User: The target is an Imm27 family immunity protein from Hymenobacteraceae.

Target sequence: MRRLYSDSKLIDDLLQKLNLLETLDGGWAAKYRDNESGEQWLKYQINSGYHGGGQTNLIRLPEPTTAELIDIALNSEFEDEALAASFRLRDNEQCLDKEFRLDLIYRLKSLEIRKLSGKEKSRIKLVITTSALNRLENRREIIGKSSKEIEEDSLYFQRSAEEANSILEKL

Starting binder sequence: ELSERRARFLWREIQDEGIEAFEEYAEEEGLDPDDLDLLSEFVEDYIEENYPDLFELVEELREERRRR

Predicted starting complex, target first:
């Protein structure tokens, strides 16, 4: 059973079958229930800024753990579910300080790249880029931190991005 | 009412906006763009001036975390 969606057509089709329970965050998120199964879903925006924008994702409640999101991102037969999981990893790190980078790098480094199919390589590229694992920019809050703390945060992102980019070069 | 997740997402987004503004300001004033103490202070002032409601909300959330 799927746990995430990022395809707008699939989300629109599913939402037509769900019942709105509650709007959240001033309309930027909403909870729904499937009256047939009793399952609940959270609709939310990704890549949305203060001034608007973004795209809709859908996630089944209770939300997957970080470890489950990594498994879904790498192993889901549905590309849009893997994309949604990768976005959620990125956003959970940014918004809730839920770290994922070392675990994902560990799993990727355990793979025998020469044995991977083209489809598997494409999935790994998608996961790395969508989760921002290969981005060097410090994505942590800087306000209220010392110069040393900001530098340590920046180094953390630089190191993880270097590992991710090394993996991308071998695919 | 904004959740902590939404508030922190927006805060991080406008932090990037403030960082870009600092880079321009530092270049114009002949300041060191890599001075992290100036950067942090400038970005805080930038957010307070341009997004005061969000600034107050996030300051409340940060104080709640410190008490825990």
């Amino acid at each position: 059973m799927r746990r995430l969606y990022s395809d707008s057509k699939l989300i629109d089709d599913l939402l037509q079958k769900l019942n709105l329970l509650e709007t959240l965050d001033g309309g930027w998120a909403a909870k729904y229930r499937d009256n047939e199964s009793g399952e609940q879903w959270l609709k939310y925006q990704i890549n949305s800024g203060y001034h608007g924008g973004g795209q809709t994702n859908l996630i089944r409640l209770p939300e997957p753990t970080t470890a489950e999101l990594i498994d879904i991102a790498l192993n889901s037969e549905f590309e849009d579910e893997a994309l949604a999981a990768s976005f959620r990893l990125r956003d959970n790190e940014q918004c809730l300080d839920k770290e994922f980078r070392l675990d994902l790098i560990y799993r990727l480094k355990s793979l025998e790249i020469r044995k991977l199919s083209g489809k598997e390589k494409s999935r790994i590229k998608l996961v790395i880029t969508t989760s921002a694992l290969n981005r060097l920019e410090n994505r942590r809050e800087i306000i209220g931190k010392s110069s040393k703390e900001i530098e340590e945060d920046s180094l953390y992102f630089q190191r993880s991005a270097e590992e991710a980019n090394s993996i991308l070069e071998k695919l | 009412e904004l959740s902590e997740r939404r508030a922190r997402f927006l805060w991080r987004e406008i932090q990037d906006e403030g960082i870009e503004a600092f880079e321009e300001y530092a270049e114009e004033e002949g300041l060191d763009p890599d001075d992290l103490d100036l950067l942090s202070e400038f970005v805080e002032d930038y957010i307070e001036e341009n997004y005061p409601d969000l600034f107050e909300l996030v300051e409340e959330l940060r104080e709640e975390r410190r008490r825990r």

All structures and effects discussed here are computed predictions, not measurements.

With R8E and R12N, is binding to the target tightened or loosened?

Advisor: Loosened, the predictions say, so the starting design remains the incumbent. The binder's Arg8 and Arg12 both form salt bridges with the target's Asp97, which neither replacement keeps, and the binder loses packing against target Glu141. Removing positive charge and adding an acid beside this acidic patch probably hurts, though the two swaps cannot be judged separately.

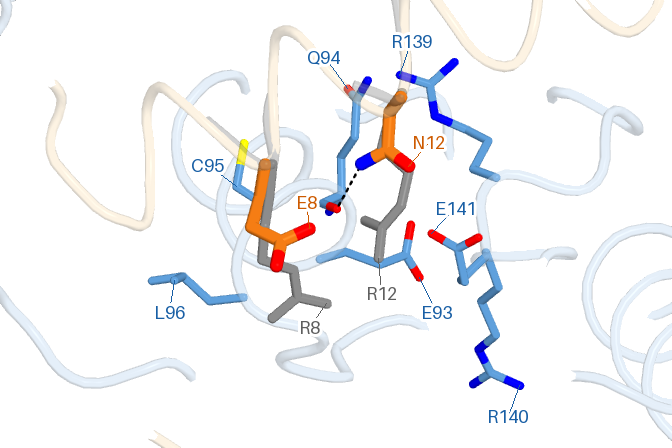
R8E and R12N near target Gln94, Cys95 and Glu141, with old side chains gray, new ones orange and target residues blue. The close-ups each come from a single predicted structure, whose polar contacts are dashed; only those that persist from model to model count as bonds in the text.

User: How does the mutant with L2N and E13I compare with the incumbent in affinity?

Advisor: It is predicted to fall far short, with no reliable bound arrangement. In the incumbent, the binder's Leu2 rests against target Asp25, while its Glu13 only grazes target Ser48 and Gly49. These modest contacts do not explain so large a drop.

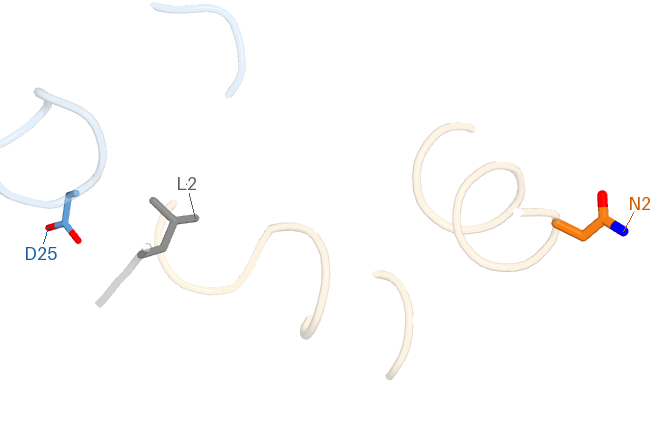
L2N beside target Asp25, with the mutant overlaid on the earlier design's pose.

User: Would S3K with S40W make the binder better?

Advisor: Probably not; it looks much worse, and the model cannot place it with confidence. The binder's Ser3 hydrogen-bonds to target Asp25, and its Ser40 to the backbone of target Ile142. Both small hydroxyl side chains give way to much larger ones, and either swap could disrupt the fit.

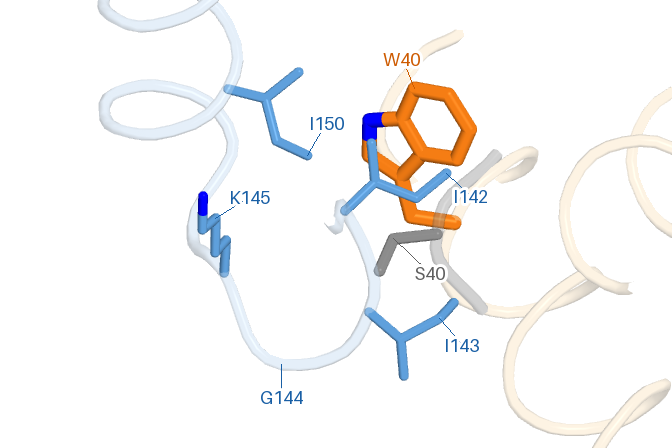
S40W near target Ile142, Ile143, Lys145 and Ile150.

User: In which direction do E1Y, L2D and F9L push binding?

Advisor: Downward, as modelled. Binder position 1 hardly touches the target either way. Asp2 gives up the leucine's packing on target Asp25 and puts acid near acid, while neighboring Ser3 loses its backbone hydrogen bond there. The binder's Leu9 keeps target Cys95 but trades Ser48 for Asp91. A looser N-terminus and the missing ring are both plausible causes.

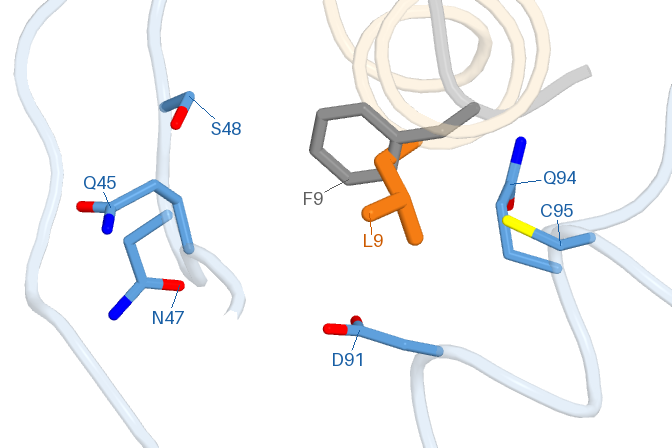
F9L among target Ser48, Asp91 and Cys95.

User: True or false: relative to the incumbent, R62K would favor binding.

Advisor: False; predicted binding is about the same, and the swap is not kept. The binder's Lys62 preserves the salt bridge to target Glu141 but loses the arginine's packing on target Ile143, which suggests that this packing matters little.

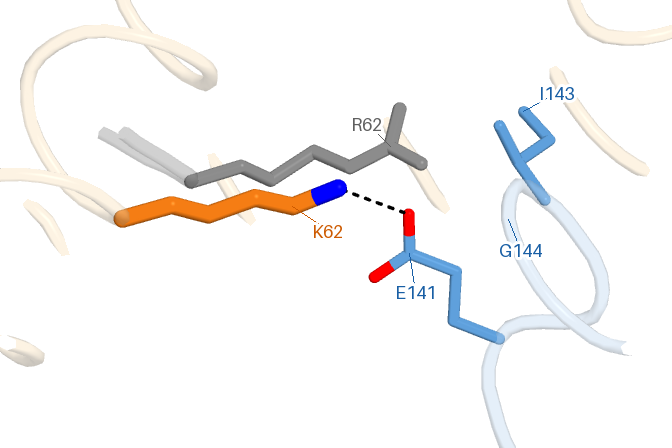
R62K beside target Glu141 and Ile143.

User: Do W11F and S40R tighten or loosen binding?

Advisor: They tighten it in the prediction, and this mutant becomes the incumbent. The binder's Phe11 lies against target Glu141 and Ile143, as the tryptophan did. Its Arg40 exchanges the serine's hydrogen bond to the target's Ile142 backbone for bonds to the Lys145 backbone and Ser147. Binder Arg12 also gains a bond to the backbone of target Asn138, while binder Ile19 leaves Ile142. Arginine's long, flexible reach may suit this loop, but neither swap is tested alone.

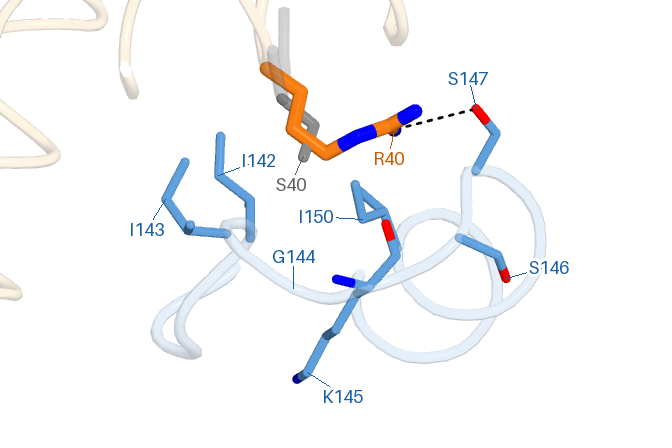
S40R near target Ile142, Lys145 and Ser147.

User: How does the mutant with S3T, R5F and L61Y compare with the incumbent?

Advisor: It outperforms it in predicted affinity, and all three swaps carry forward. The binder's Arg5 sat close to the like charge of target Arg88. Phe5 gives up a hydrogen bond to target Asn92 but packs against Tyr44, Arg88 and Asp91, as well as Cys95 and Leu96. Binder Thr3 keeps the hydrogen bonds to target Asp25 and adds packing, while position 61 has no lasting contact before or after. Elsewhere, binder Arg65 now reaches target Leu96. Replacing repulsion with aromatic packing is an appealing explanation, though the credit cannot be divided.

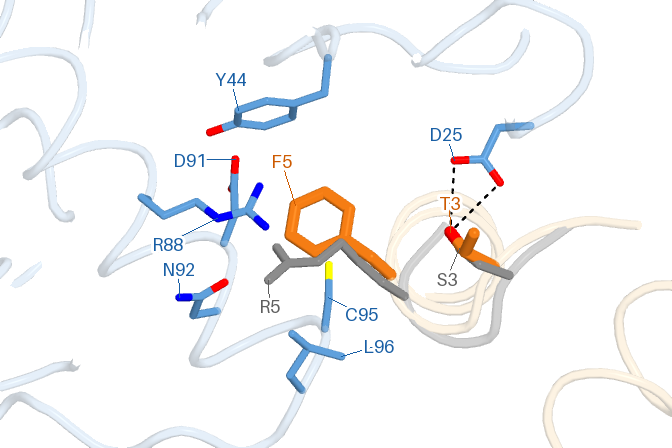
R5F and S3T with target Asp25, Tyr44, Arg88, Cys95 and Leu96.

User: Would E60R improve the binder?

Advisor: Probably not; it looks unchanged, so the incumbent stays. Neither side chain at binder position 60, in the third helix, holds a contact with the target, which is presumably why reversing the charge does so little.

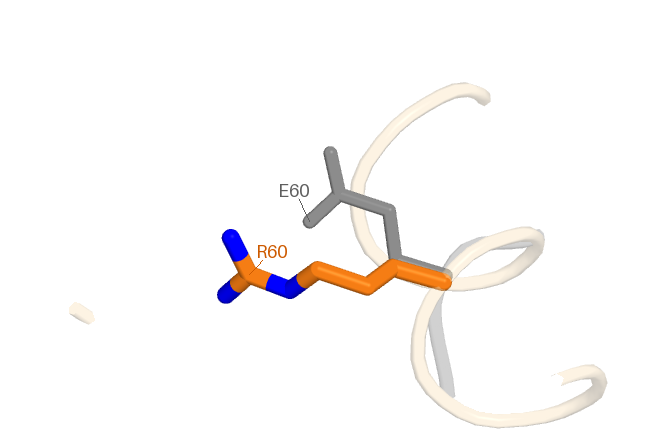
E60R, with no target residue near enough to be drawn.

User: Which way does D37A push binding?

Advisor: Sharply downward in the prediction, which finds no trustworthy pose. The binder's Asp37 hydrogen-bonds to target Ser147, and alanine cannot. That bond alone may not account for the drop; the aspartate could also help hold the binder's second helix in place.

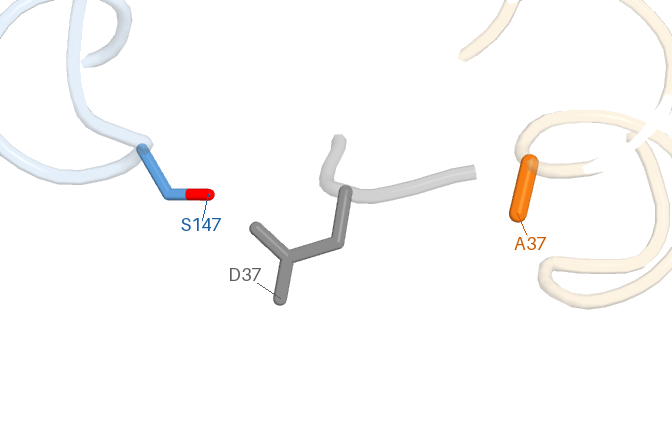
D37A beside target Ser147, with the mutant overlaid on the earlier design's pose.

User: True or false: F42Y with E59Q would favor binding over the incumbent.

Advisor: False; computed binding hardly moves, and neither swap is kept. Binder position 42 stays out of steady contact, and Gln59 merely brushes target Ile143. The binder's Arg6 and Arg62 gain hydrogen bonds to the target backbone at Gly49 and Ile143, respectively, with no evident benefit.

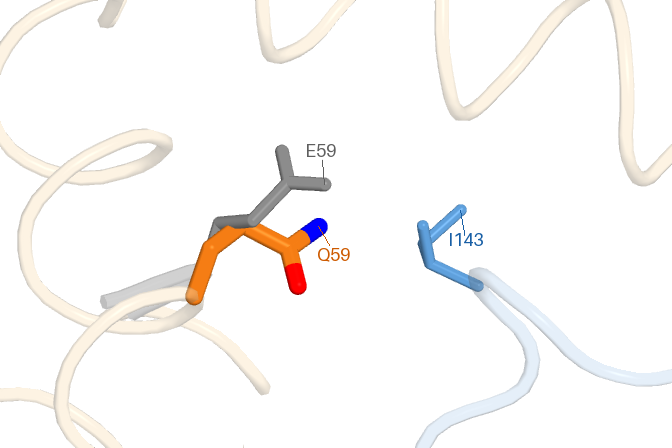
E59Q near target Ile143.

User: With E4D and F9A, is binding tightened or loosened?

Advisor: Greatly loosened, by the look of the model. The binder's Glu4 packs against target Leu96, and its Phe9 against target Asn47, Ser48 and Cys95. Both shorter replacements only skim Cys95, and the binder also loses packing on target Asp25 and Tyr44. Together with the earlier mutant containing F9L, this suggests that the ring fills an important space, although both mutants carry other swaps.

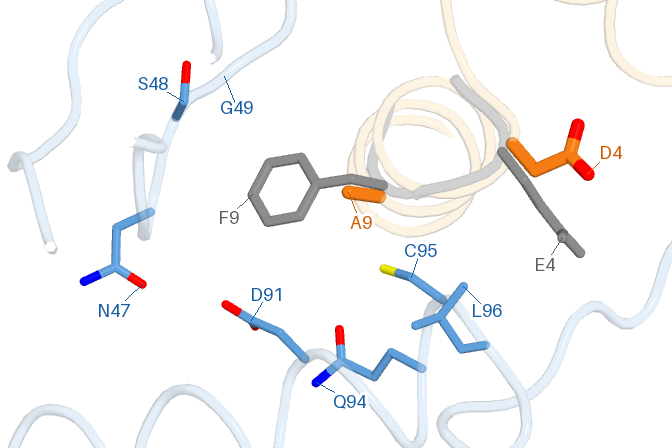
F9A and E4D near target Asn47, Ser48, Cys95 and Leu96.

User: How does the R8W mutant compare in affinity?

Advisor: It is predicted to match the incumbent closely, and Arg8 stays. The binder's Trp8 loses the salt bridges to target Asp97 and Glu141 but packs against Cys95 and Glu141. The broad ring may make up for them. Positive charge thus seems optional here, so the earlier loss with R8E and R12N may reflect the added acid or the change at position 12.

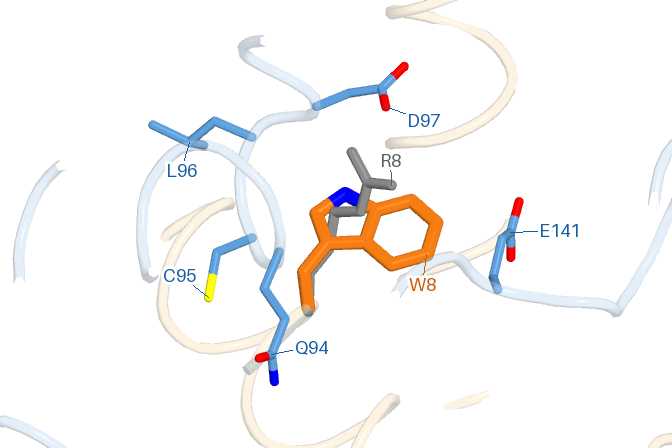
R8W beside target Cys95, Asp97 and Glu141.

User: Would L2Y with R12Q make a better binder?

Advisor: Probably not; it looks worse and is set aside. The binder's Tyr2 packs on target Asp25, as leucine does. Its Gln12 hydrogen-bonds to target Gln94 but loses the arginine's bonds to the backbone of target Asn138 and Arg139. As with Asn12, a shorter, neutral side chain seems a poor substitute, although Tyr2 may share the blame.

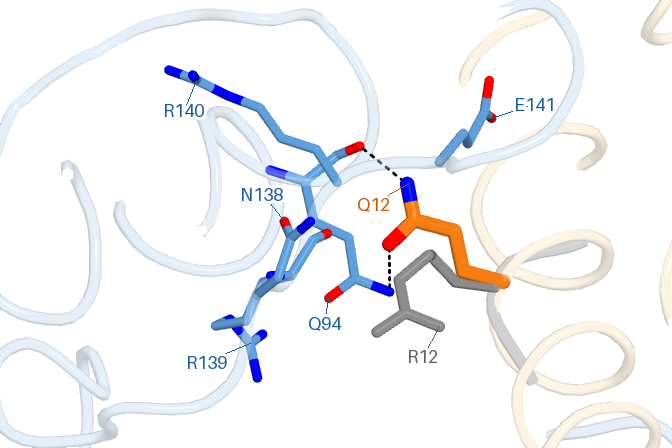
R12Q among target Gln94, Asn138, Arg139 and Glu141.

User: In which direction does R65H push binding?

Advisor: Nowhere; predicted binding stays about level, and the incumbent stands. The binder's Arg65 packs on target Leu96, hydrogen-bonds to its backbone and forms a salt bridge with target Asp97. His65 keeps none of this. Such contacts near the binder's end may be too exposed or mobile to contribute much.

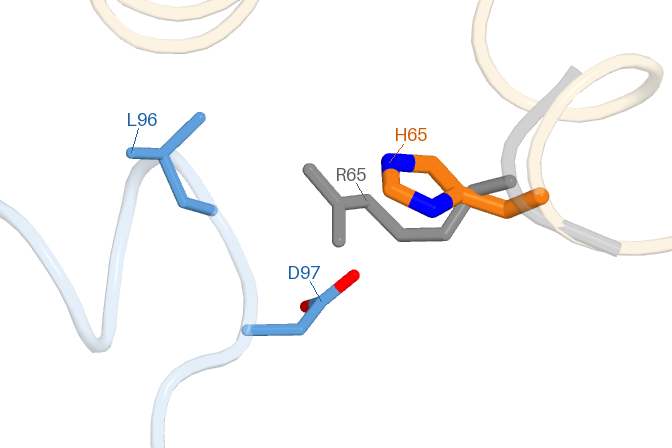
R65H near target Leu96 and Asp97.

User: True or false: E41D would favor binding relative to the incumbent.

Advisor: True, according to the prediction, and this mutant is the new incumbent. Neither acid at binder position 41 makes steady contact with the target. Nearby, binder Arg40 gains packing on target Ile142, while binder Asp37 loses its hydrogen bond to target Ser147. A small shift of the second helix is possible, but the contacts do not clearly explain the gain. They do suggest that D37A costs something beyond that hydrogen bond.

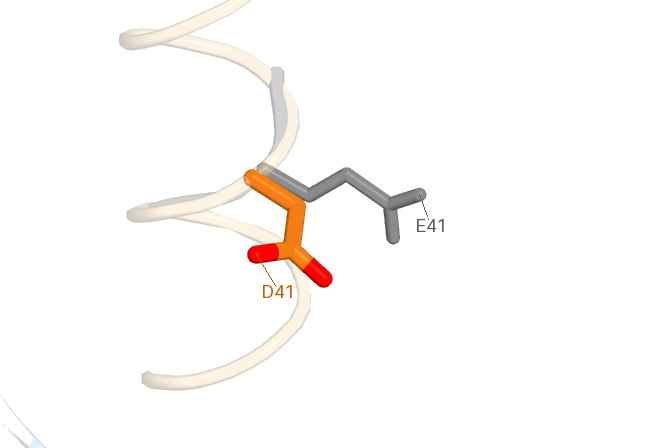
E41D, with no target residue close enough to be shown.

User: Do R6I and E44Y tighten or loosen binding?

Advisor: They loosen it, as modelled, and are not kept. The binder's Ile6 still packs on target Asp25 and Trp28 but cannot make the arginine's hydrogen bonds to Ser48 and the Gly49 backbone. Binder Tyr44 rests on target Ile143, as the glutamate does, and binder Arg65 slips off target Leu96. The lost bonds at position 6 are a plausible cause, though that swap is not isolated.

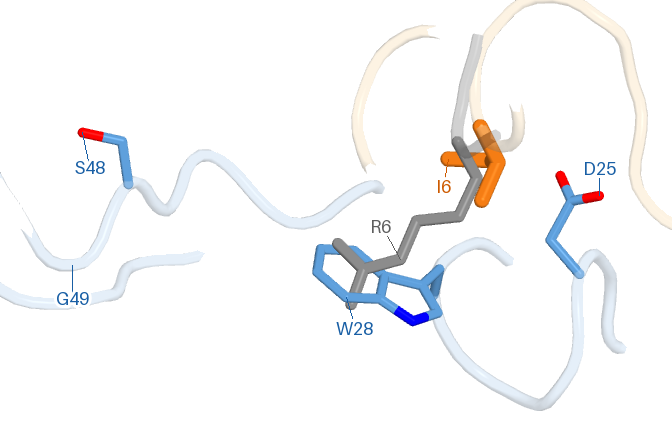
R6I among target Asp25, Trp28, Ser48 and Gly49.

User: How does the E13R mutant compare with the incumbent?

Advisor: Its predicted affinity falls far short, and no dependable pose emerges. The binder's Glu13 lies against target Gly49 and hydrogen-bonds to the backbone of target Tyr50. A carboxylate can accept a bond from a backbone NH, which neither arginine nor isoleucine can do. That may be why both mutants altered here lose their pose.

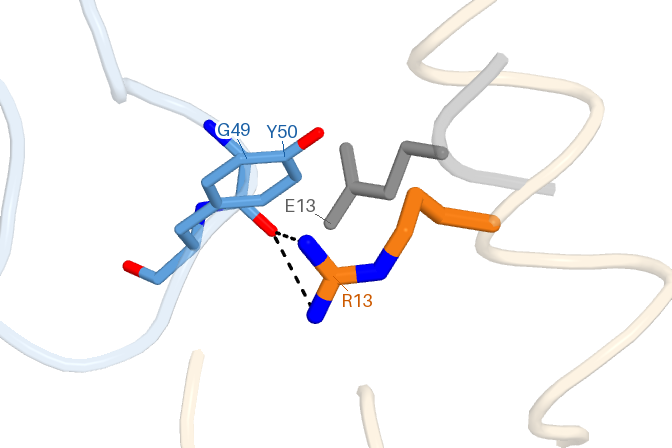
E13R beside target Gly49 and Tyr50.

User: Which design is best overall, and what does this target want from a binder?

Advisor: The best carries S3T, R5F, W11F, S40R, E41D and L61Y. It has a confidently modelled interface and is predicted to bind far better than the start.

Final binder sequence: ELTEFRARFLFREIQDEGIEAFEEYAEEEGLDPDDLDLLRDFVEDYIEENYPDLFELVEEYREERRRR

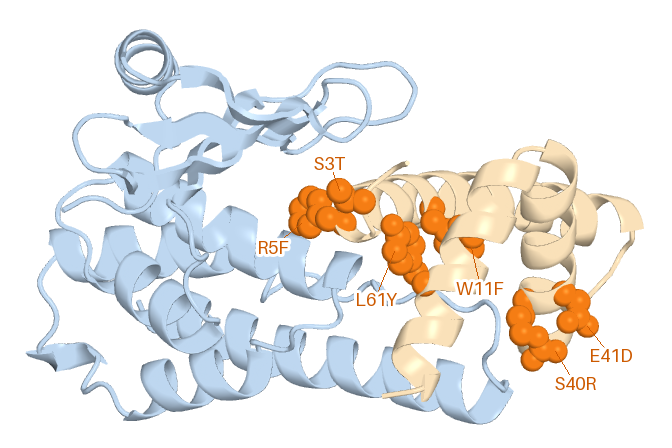
The final complex, with the target pale blue, the binder pale orange and side chains that differ from the start as orange spheres.

User: Which positions and side chains matter most?

Advisor: The predictions favor an interface led by the binder's first helix. Aromatic rings suit binder position 5, against target Tyr44, Arg88 and Leu96, and position 9, against Asn47, Ser48 and Cys95. A small hydroxyl side chain at binder position 3 meets target Asp25. Arginines at binder positions 6 and 12 reach the target's loops around Gly49 and Asn138, and glutamate at 13 bonds to the Tyr50 backbone. The binder's Phe11, Gln15, Leu39, Arg40 and Val43 gather around target Glu141 to Ile143, with aspartates favored at binder positions 37 and 41.

There is more freedom at binder positions 8, 60, 62 and 65, where tryptophan, arginine, lysine and histidine, respectively, change little. The predictions argue most directly against arginine at binder position 13 and alanine at 37. More tentatively, since the evidence comes from combined swaps, they advise against shrinking the binder's Phe9 or Arg12, removing its Arg6, or placing acids near target Asp25 and Asp97.